The starting design was a 64-residue minibinder modelled against a bacterial globin. Its N-terminal loop lay across the target's helices, its first helix made a mix of salt bridges and hydrophobic contacts, and its other two helices extended the interface. All structures and outcomes here came from prediction, so treat them as plausible estimates rather than measurements.

Target sequence: MDEAKRLRLLEEFRNQLVNFLDELIDQFPMESDFVLIRMFIKDQVPVTDILGRFIRDLLPLQEIVAKRNQQFFLENTILYTGGNIKTDKVDHFKKLWQSDTLEDCDRKVIWDWMDLFMRIAGSYHTNFGQIAGWERNNEKIIF

Starting binder: PPRFSRRRSGRPLSDYEKRRRAEEVLRNGASPFIRTYEDAYDYYLDELYFLDGLDPARRARLRQ

Predicted starting complex, target first:
């Protein structure tokens, strides 16, 4: 019974992430990275790794998301820098967020998607804890 | 689920069309840092998996 709920939450997290990328692809067809990300999330990446990282790095930031504090995310690159992430890609997505291509209503939609992911990840974490192998580390990893 | 209120005209792409688009983007060099499917796999695996915290054995297994 609890295992069925766990699997449903994992499936929901993946499905909604794909739905979010589908909304982005339809809204921003010039952004070729979204179809690539979609392919990797749907076909290549285990959902447990995606959710495990989300719980480790993003779930602790739920109040920042609730306050729609974009400056925190624009000034801090922890979500985009894993030691190997290219600065050009981070700069591109920051420029896109701030660009005339997006209106404030578009940014609101993206924030609402973040609320959805926080809810799913929060429910998973409350009921089942962190995914094995994704526990928070007391020491920084040197790269 | 949230939806954008401003949309470009035209119909949404199907799952198959999106997969074909992704393959085309890889073939055409979507990024100056990505020349092949293997480059894109390694590049997006590092970003999408957030592998900065994983040990080398786990990273190698994920790339299979």
């Amino acid at each position: 019974m609890d295992e069925a709920k766990r699997l449903r939450l994992l499936e929901e997290f993946r499905n909604q992430l794909v739905n979010f990328l589908d909304e982005l692809i339809d809204q921003f067809p010039m952004e070729s990275d979204f179809v690539l990300i979609r392919m990797f999330i749907k076909d290549q990446v285990p959902v447990t790794d995606i959710l495990g990282r989300f719980i480790r790095d993003l779930l602790p930031l739920q109040e920042i998301v609730a306050k729609r504090n974009q400056q925190f995310f624009l000034e801090n690159t922890i979500l985009y820098t894993g030691g190997n992430i290219k600065t050009d890609k981070v700069d591109h997505f920051k420029k896109l967020w701030q660009s005339d291509t997006l209106e404030d209503c578009d940014r609101k939609v993206i924030w609402d998607w973040m609320d959805l992911f926080m809810r799913i990840a929060g429910s998973y974490h409350t009921n089942f804890g962190q995914i094995a192998g994704w526990e928070r580390n007391n020491e920084k990893i040197i790269f | 689920p949230p939806r954008f209120s401003r949309r470009r005209s035209g119909r949404p792409l199907s799952d198959y069309e999106k997969r074909r688009r992704a393959e085309e983007v890889l073939r055409n060099g979507a990024s100056p840092f990505i020349r092949t499917y293997e480059d894109a796999y390694d590049y997006y695996l590092d970003e999408l998996y957030f592998l900065d915290g994983l040990d080398p054995a786990r990273r190698a297994r994920l790339r299979q």

Each variant was compared with the parent sequence, meaning the best design up to that point.

## Variant 1: Gly53

Asparagine went in place of binder Gly53, a loop residue that only grazed target Arg56. Predicted affinity was essentially unchanged, and glycine stayed. The asparagine found no lasting partner, which probably explains its lack of effect.

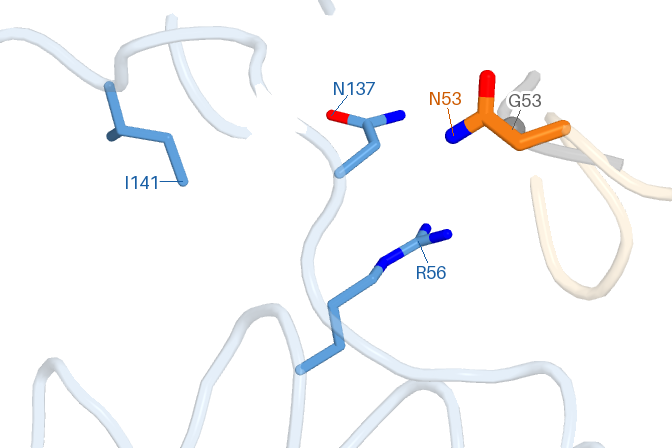
Asparagine in place of Gly53 near target Arg56, Asn137 and Ile141, with the old residue gray, the new orange and the target's blue. Here and below, any dashes link polar atoms that lie close in one sampled model; the discussion ignores those that don't recur across predictions.

## Variant 2: Leu26

Lysine was tried in place of Leu26, which rested against target Leu36 from the binder's first helix. The mutation was predicted to destabilize the complex and was dropped. No reliable pose emerged, but a charged group would plausibly sit poorly against this nonpolar patch.

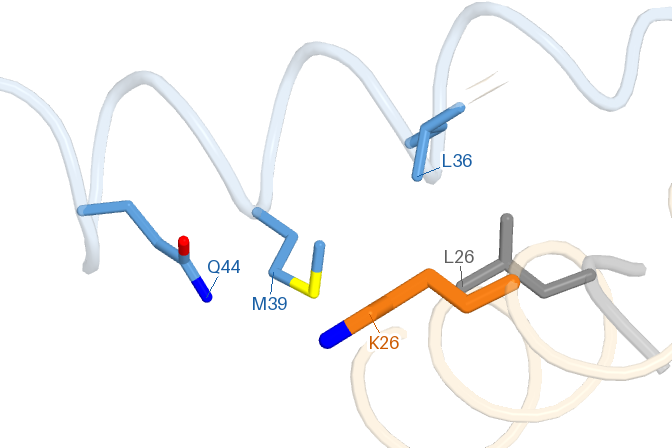
Lysine in place of Leu26, with target Leu36, Met39 and Gln44.

## Variant 3: Leu45 and Asp52

The binder's second helix received phenylalanine in place of Leu45, which had no consistent contact, and leucine in place of Asp52, which brushed target Thr81 and Gly82. Predicted affinity increased, and both mutations entered the parent sequence.

In a shifted pose, Phe45 packed against target Ile41, Val45, Ile50, Arg53 and Phe54, while Leu52 reached target Phe20, Phe54, Met114 and Phe117. Burying more hydrophobic surface was the likely benefit, though neither mutation can be credited alone.

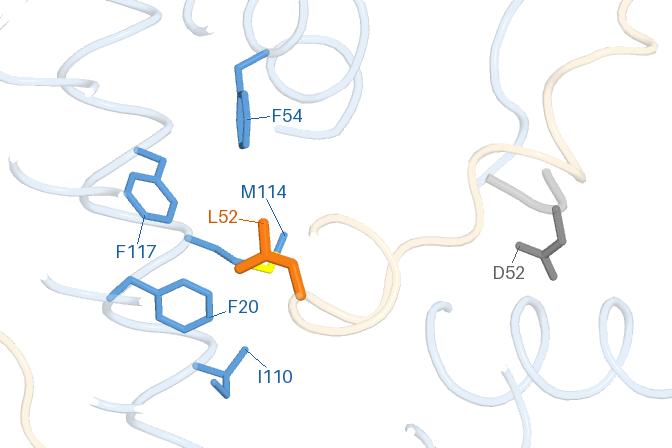
Leucine in place of Asp52, with the old binder overlaid on the new pose beside target Phe20, Phe54, Met114 and Phe117.

## Variant 4: Glu47

Lysine went in place of binder Glu47, which touched target Ile37, Lys89 and Phe93 and sat close to the like-charged Asp33. This was expected to hurt, so glutamate remained. Lys47 formed a salt bridge with target Asp33 but lost the Lys89 contact, and binder Ser5 lost its hydrogen bonding to target Asp106. Such losses may have outweighed the new charge pair.

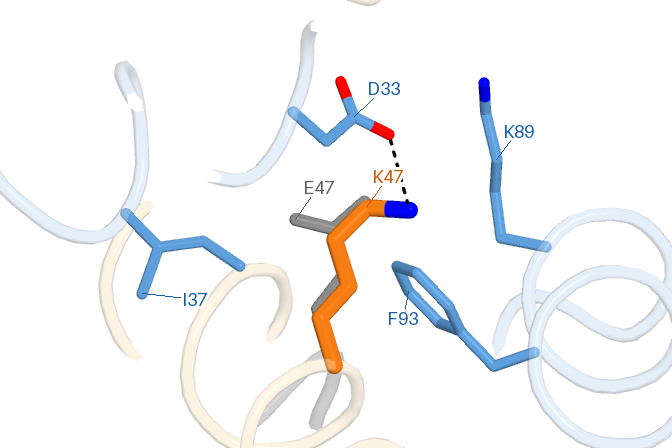
Lysine in place of Glu47, among target Asp33, Ile37, Lys89 and Phe93.

## Variant 5: Phe45 and Tyr49

This variant had leucine in place of Phe45, in the patch around target Ile50, and glutamate in place of Tyr49, which hydrogen-bonded to target Arg53 and Asp57 and lay against Phe54. The pair was predicted to diminish binding sharply and was discarded.

The pose moved, and Leu45 retained only target Ile50 and Arg53. Glu49 made a salt bridge with target Arg53 but also approached the negative Asp57. Repulsion and lost aromatic packing could both have contributed.

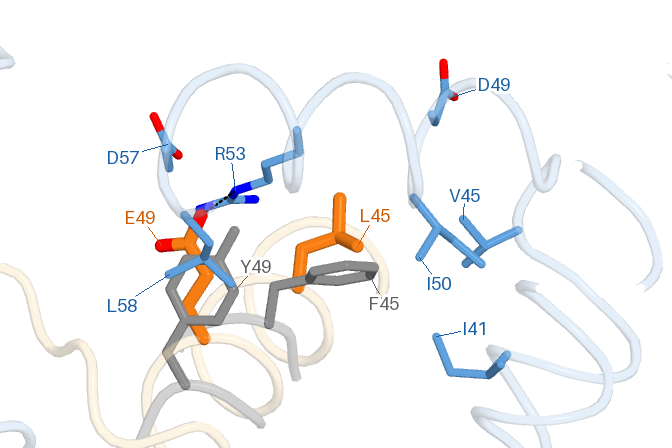
Leucine in place of Phe45 and glutamate in place of Tyr49, with target Ile50, Arg53, Asp57 and Leu58.

## Variant 6: Asp15

Leucine was put in place of Asp15, a first-helix residue that formed salt bridges with target Arg38 and Lys42. Predicted affinity decreased steeply, and aspartate was kept. The binder could not be placed with confidence, perhaps because leucine offered nothing to balance those positive charges.

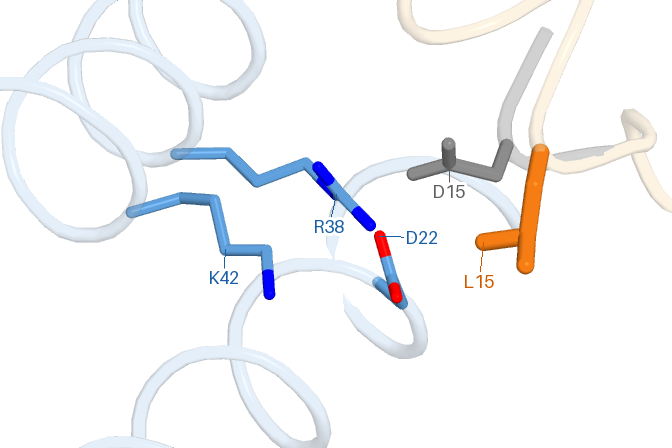
Leucine in place of Asp15, with target Asp22, Arg38 and Lys42.

## Variant 7: Tyr37

Early in the binder's second helix, proline went in place of Tyr37, which contacted target Phe40, Val45 and Pro46 and hydrogen-bonded to Asp49. The mutation was predicted to stabilize the complex and was carried forward.

The binder resettled with Pro37 against target Phe40 and Gln44. Binder Leu26 also reached Phe40, and binder Ser31 gained a hydrogen bond to target Asp33. Proline often suits a helix's first turn, and its compact ring may have allowed a better fit.

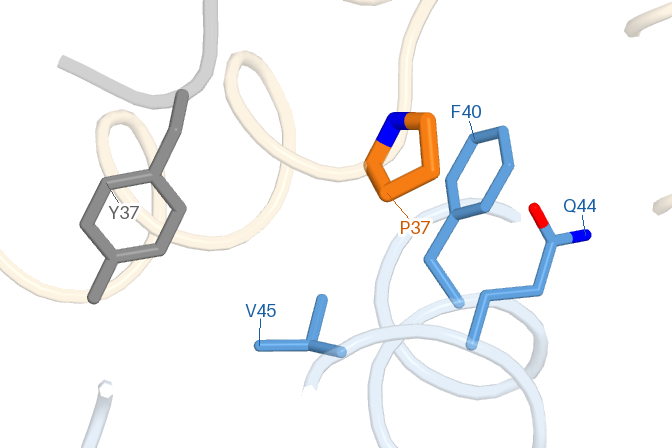
Proline in place of Tyr37, with the old binder overlaid on the new pose near target Phe40, Gln44 and Val45.

## Variant 8: Ala22 and Pro37

Tryptophan in place of Ala22 came with methionine in place of Pro37. The alanine had faced target Val35 and Met39, and the proline target Phe40 and Gln44. Together they were expected to hurt badly, and neither was kept. With no trustworthy pose, crowding by tryptophan is only a guess, and losing proline may also have mattered.

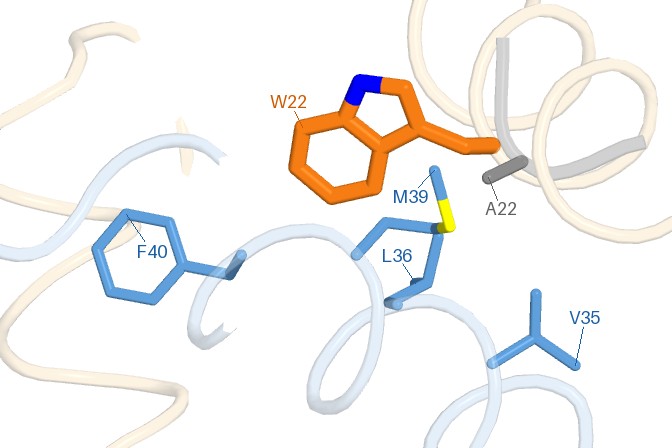
Tryptophan in place of Ala22, with target Val35, Leu36, Met39 and Phe40.

## Variant 9: Arg58

In the binder's third helix, aspartate went in place of Arg58, which scarcely reached target Leu74. Predicted binding held level, leaving the parent sequence as it was. Asp58 made no persistent contact, suggesting that charge mattered little here.

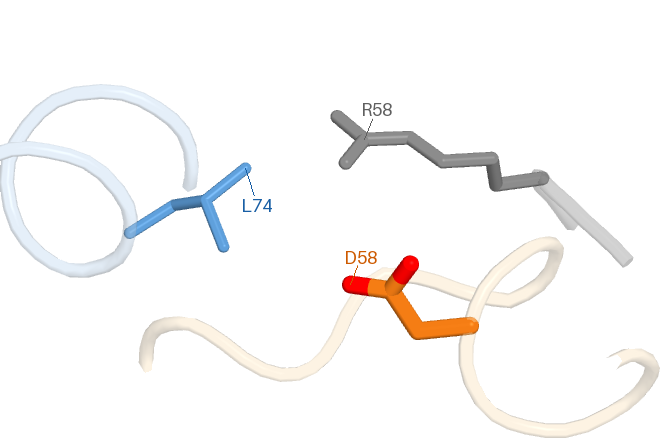
Aspartate in place of Arg58, with the old binder overlaid on the new pose near target Leu74.

## Variant 10: Tyr44

Leucine was tried in place of binder Tyr44, which lay against target Leu17, Phe20, Leu21 and Ile37 and hydrogen-bonded to the Leu17 backbone. This was predicted to boost binding and joined the parent sequence.

Leu44 itself touched only target Leu17, so its own contacts don't explain the gain. The smaller side chain may have permitted the accompanying shift in pose, which brought binder Val25 onto target Leu36 and binder Leu48 onto target Leu58.

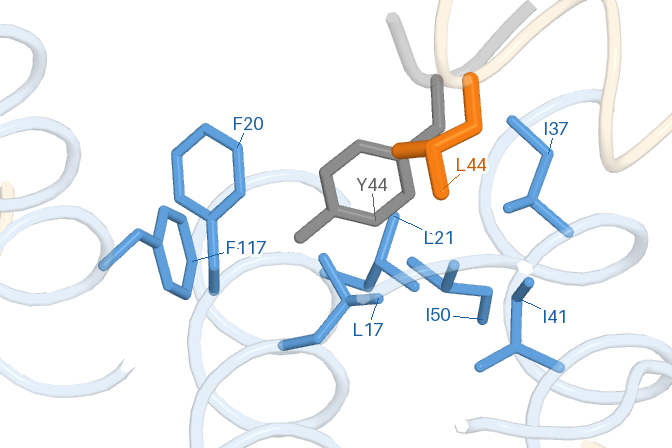
Leucine in place of Tyr44, with target Leu17, Phe20, Leu21 and Ile37.

## Variant 11: Arg6 and Phe45

Histidine went in place of Arg6, which skimmed target Asp26, Gln27 and Asp106, and glutamate in place of Phe45, which contacted target Ile50, Arg53 and Phe54. Predicted affinity hardly moved, and neither was adopted.

In an altered pose, His6 hydrogen-bonded to target Gln27, while Glu45 formed a salt bridge with target Arg53, close to Asp57. The new polar contacts may have offset the lost packing.

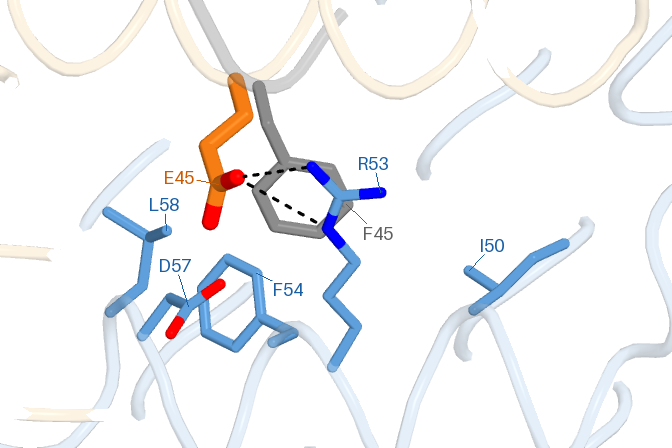
Glutamate in place of Phe45, with target Ile50, Arg53, Phe54, Asp57 and Leu58.

## Variant 12: Phe45

Here glutamate in place of Phe45 was the only mutation, removing the ring from target Ile50, Arg53 and Phe54. It was expected to neither help nor hurt, and phenylalanine stayed. Glu45 again paired with target Arg53 near Asp57, apparently an even trade. By comparison, the histidine in the previous variant seemed to add little.

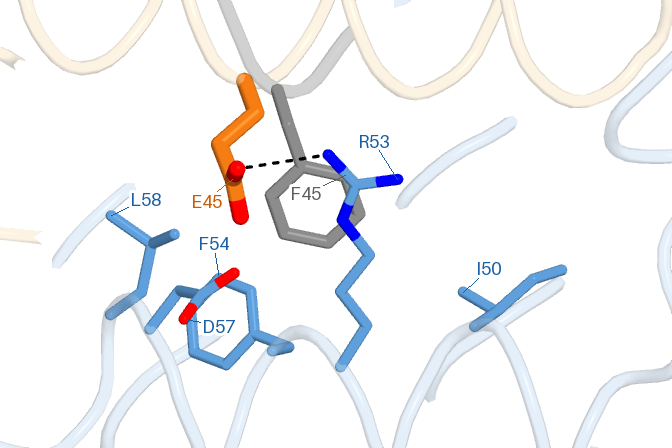
Glutamate in place of Phe45, beside target Ile50, Arg53, Phe54 and Asp57.

## Variant 13: Arg58 again

Aspartate was again put in place of binder Arg58, which by now touched and hydrogen-bonded to target Thr81. The complex was predicted to be about as stable, so arginine remained. Asp58 lost that contact, which was probably a minor one.

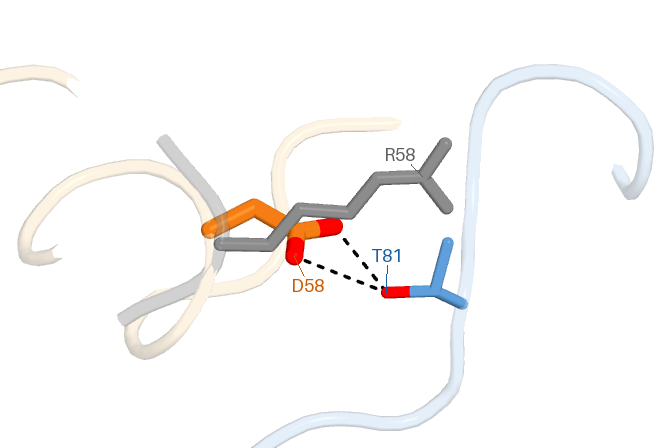
Aspartate in place of Arg58, with target Thr81.

## Variant 14: Tyr41

Leucine went in place of binder Tyr41, which rested on target Val45, Asp49, Ile50 and Arg53 and hydrogen-bonded to the Asp49 backbone. No clear change in binding was predicted, and tyrosine was retained. Leu41 still covered target Val45 and Ile50, suggesting that nonpolar contact was sufficient.

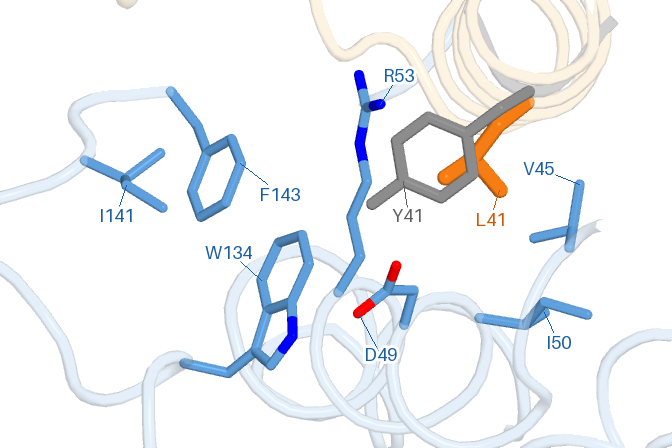
Leucine in place of Tyr41, with target Val45, Asp49, Ile50 and Arg53.

## Variant 15: Pro2 and Leu51

Methionine was introduced in place of both Pro2, beside target Asp112 and Trp113, and Leu51, beside target Ile78, Trp97 and Ile110. Predicted affinity stayed similar, and the parent sequence stood.

Although the pose shifted, Met2 kept proline's partners and added target Leu116, while Met51 still met target Trp97 and Ile110. Both swaps preserved hydrophobic character, which likely made the pair tolerable.

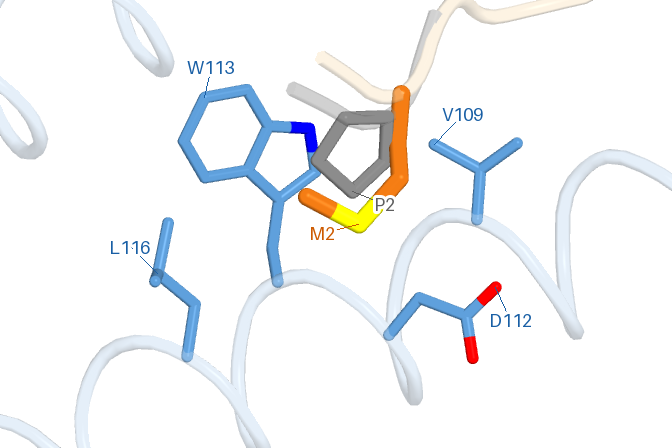
Methionine in place of Pro2, with target Val109, Asp112, Trp113 and Leu116.

## Variant 16: Arg19

Tyrosine went in place of binder Arg19, which formed a salt bridge with target Asp43 but sat near the positive Lys42. The predicted effect was neutral, and the mutation was left out. Tyr19 packed against target Met39 and hydrogen-bonded to Asp43, plausibly compensating for the salt bridge.

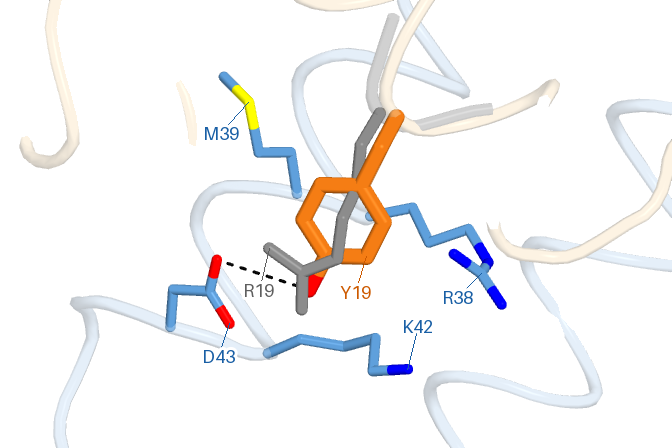
Tyrosine in place of Arg19, with target Arg38, Met39, Lys42 and Asp43.

## The resulting design

The best design carried proline in place of Tyr37, leucine in place of Tyr44, phenylalanine in place of Leu45 and leucine in place of Asp52. It was predicted to bind far better than the start, with a confidently modelled interface.

Final binder: PPRFSRRRSGRPLSDYEKRRRAEEVLRNGASPFIRTPEDAYDYLFDELYFLLGLDPARRARLRQ

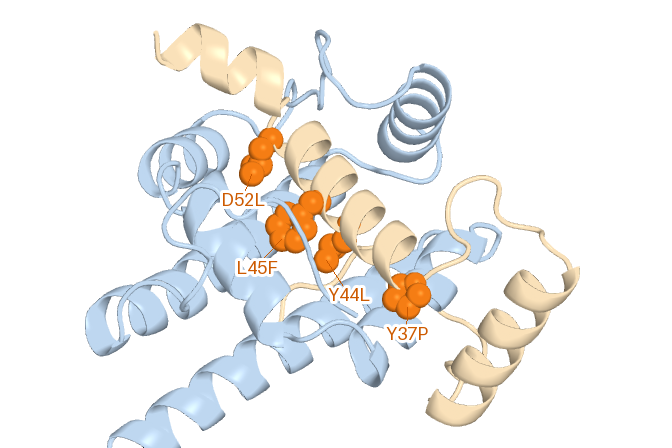
The final complex, with the target pale blue, the binder pale orange and the side chains that differ from the start as orange spheres.

The predictions favored a largely hydrophobic face on the binder's second helix. That meant proline at 37 against target Phe40, leucine rather than tyrosine at 44 against target Leu17, and Phe45 together with Leu52, the latter ending up against target Trp111 and Met114. Binder position 45 also accepted glutamate paired with target Arg53, and positions 19, 41, 53 and 58 tolerated the alternatives tried.

On the binder's first helix, the predictions favored an acid at 15 facing target Arg38 and Lys42, and a nonpolar residue at 26 near target Leu36 and Phe40. They argued against leucine at 15 and lysine at 26 or 47. Keeping the binder's small Ala22 and aromatic, hydrogen-bonding Tyr49 also looked prudent, although each was changed only alongside another mutation.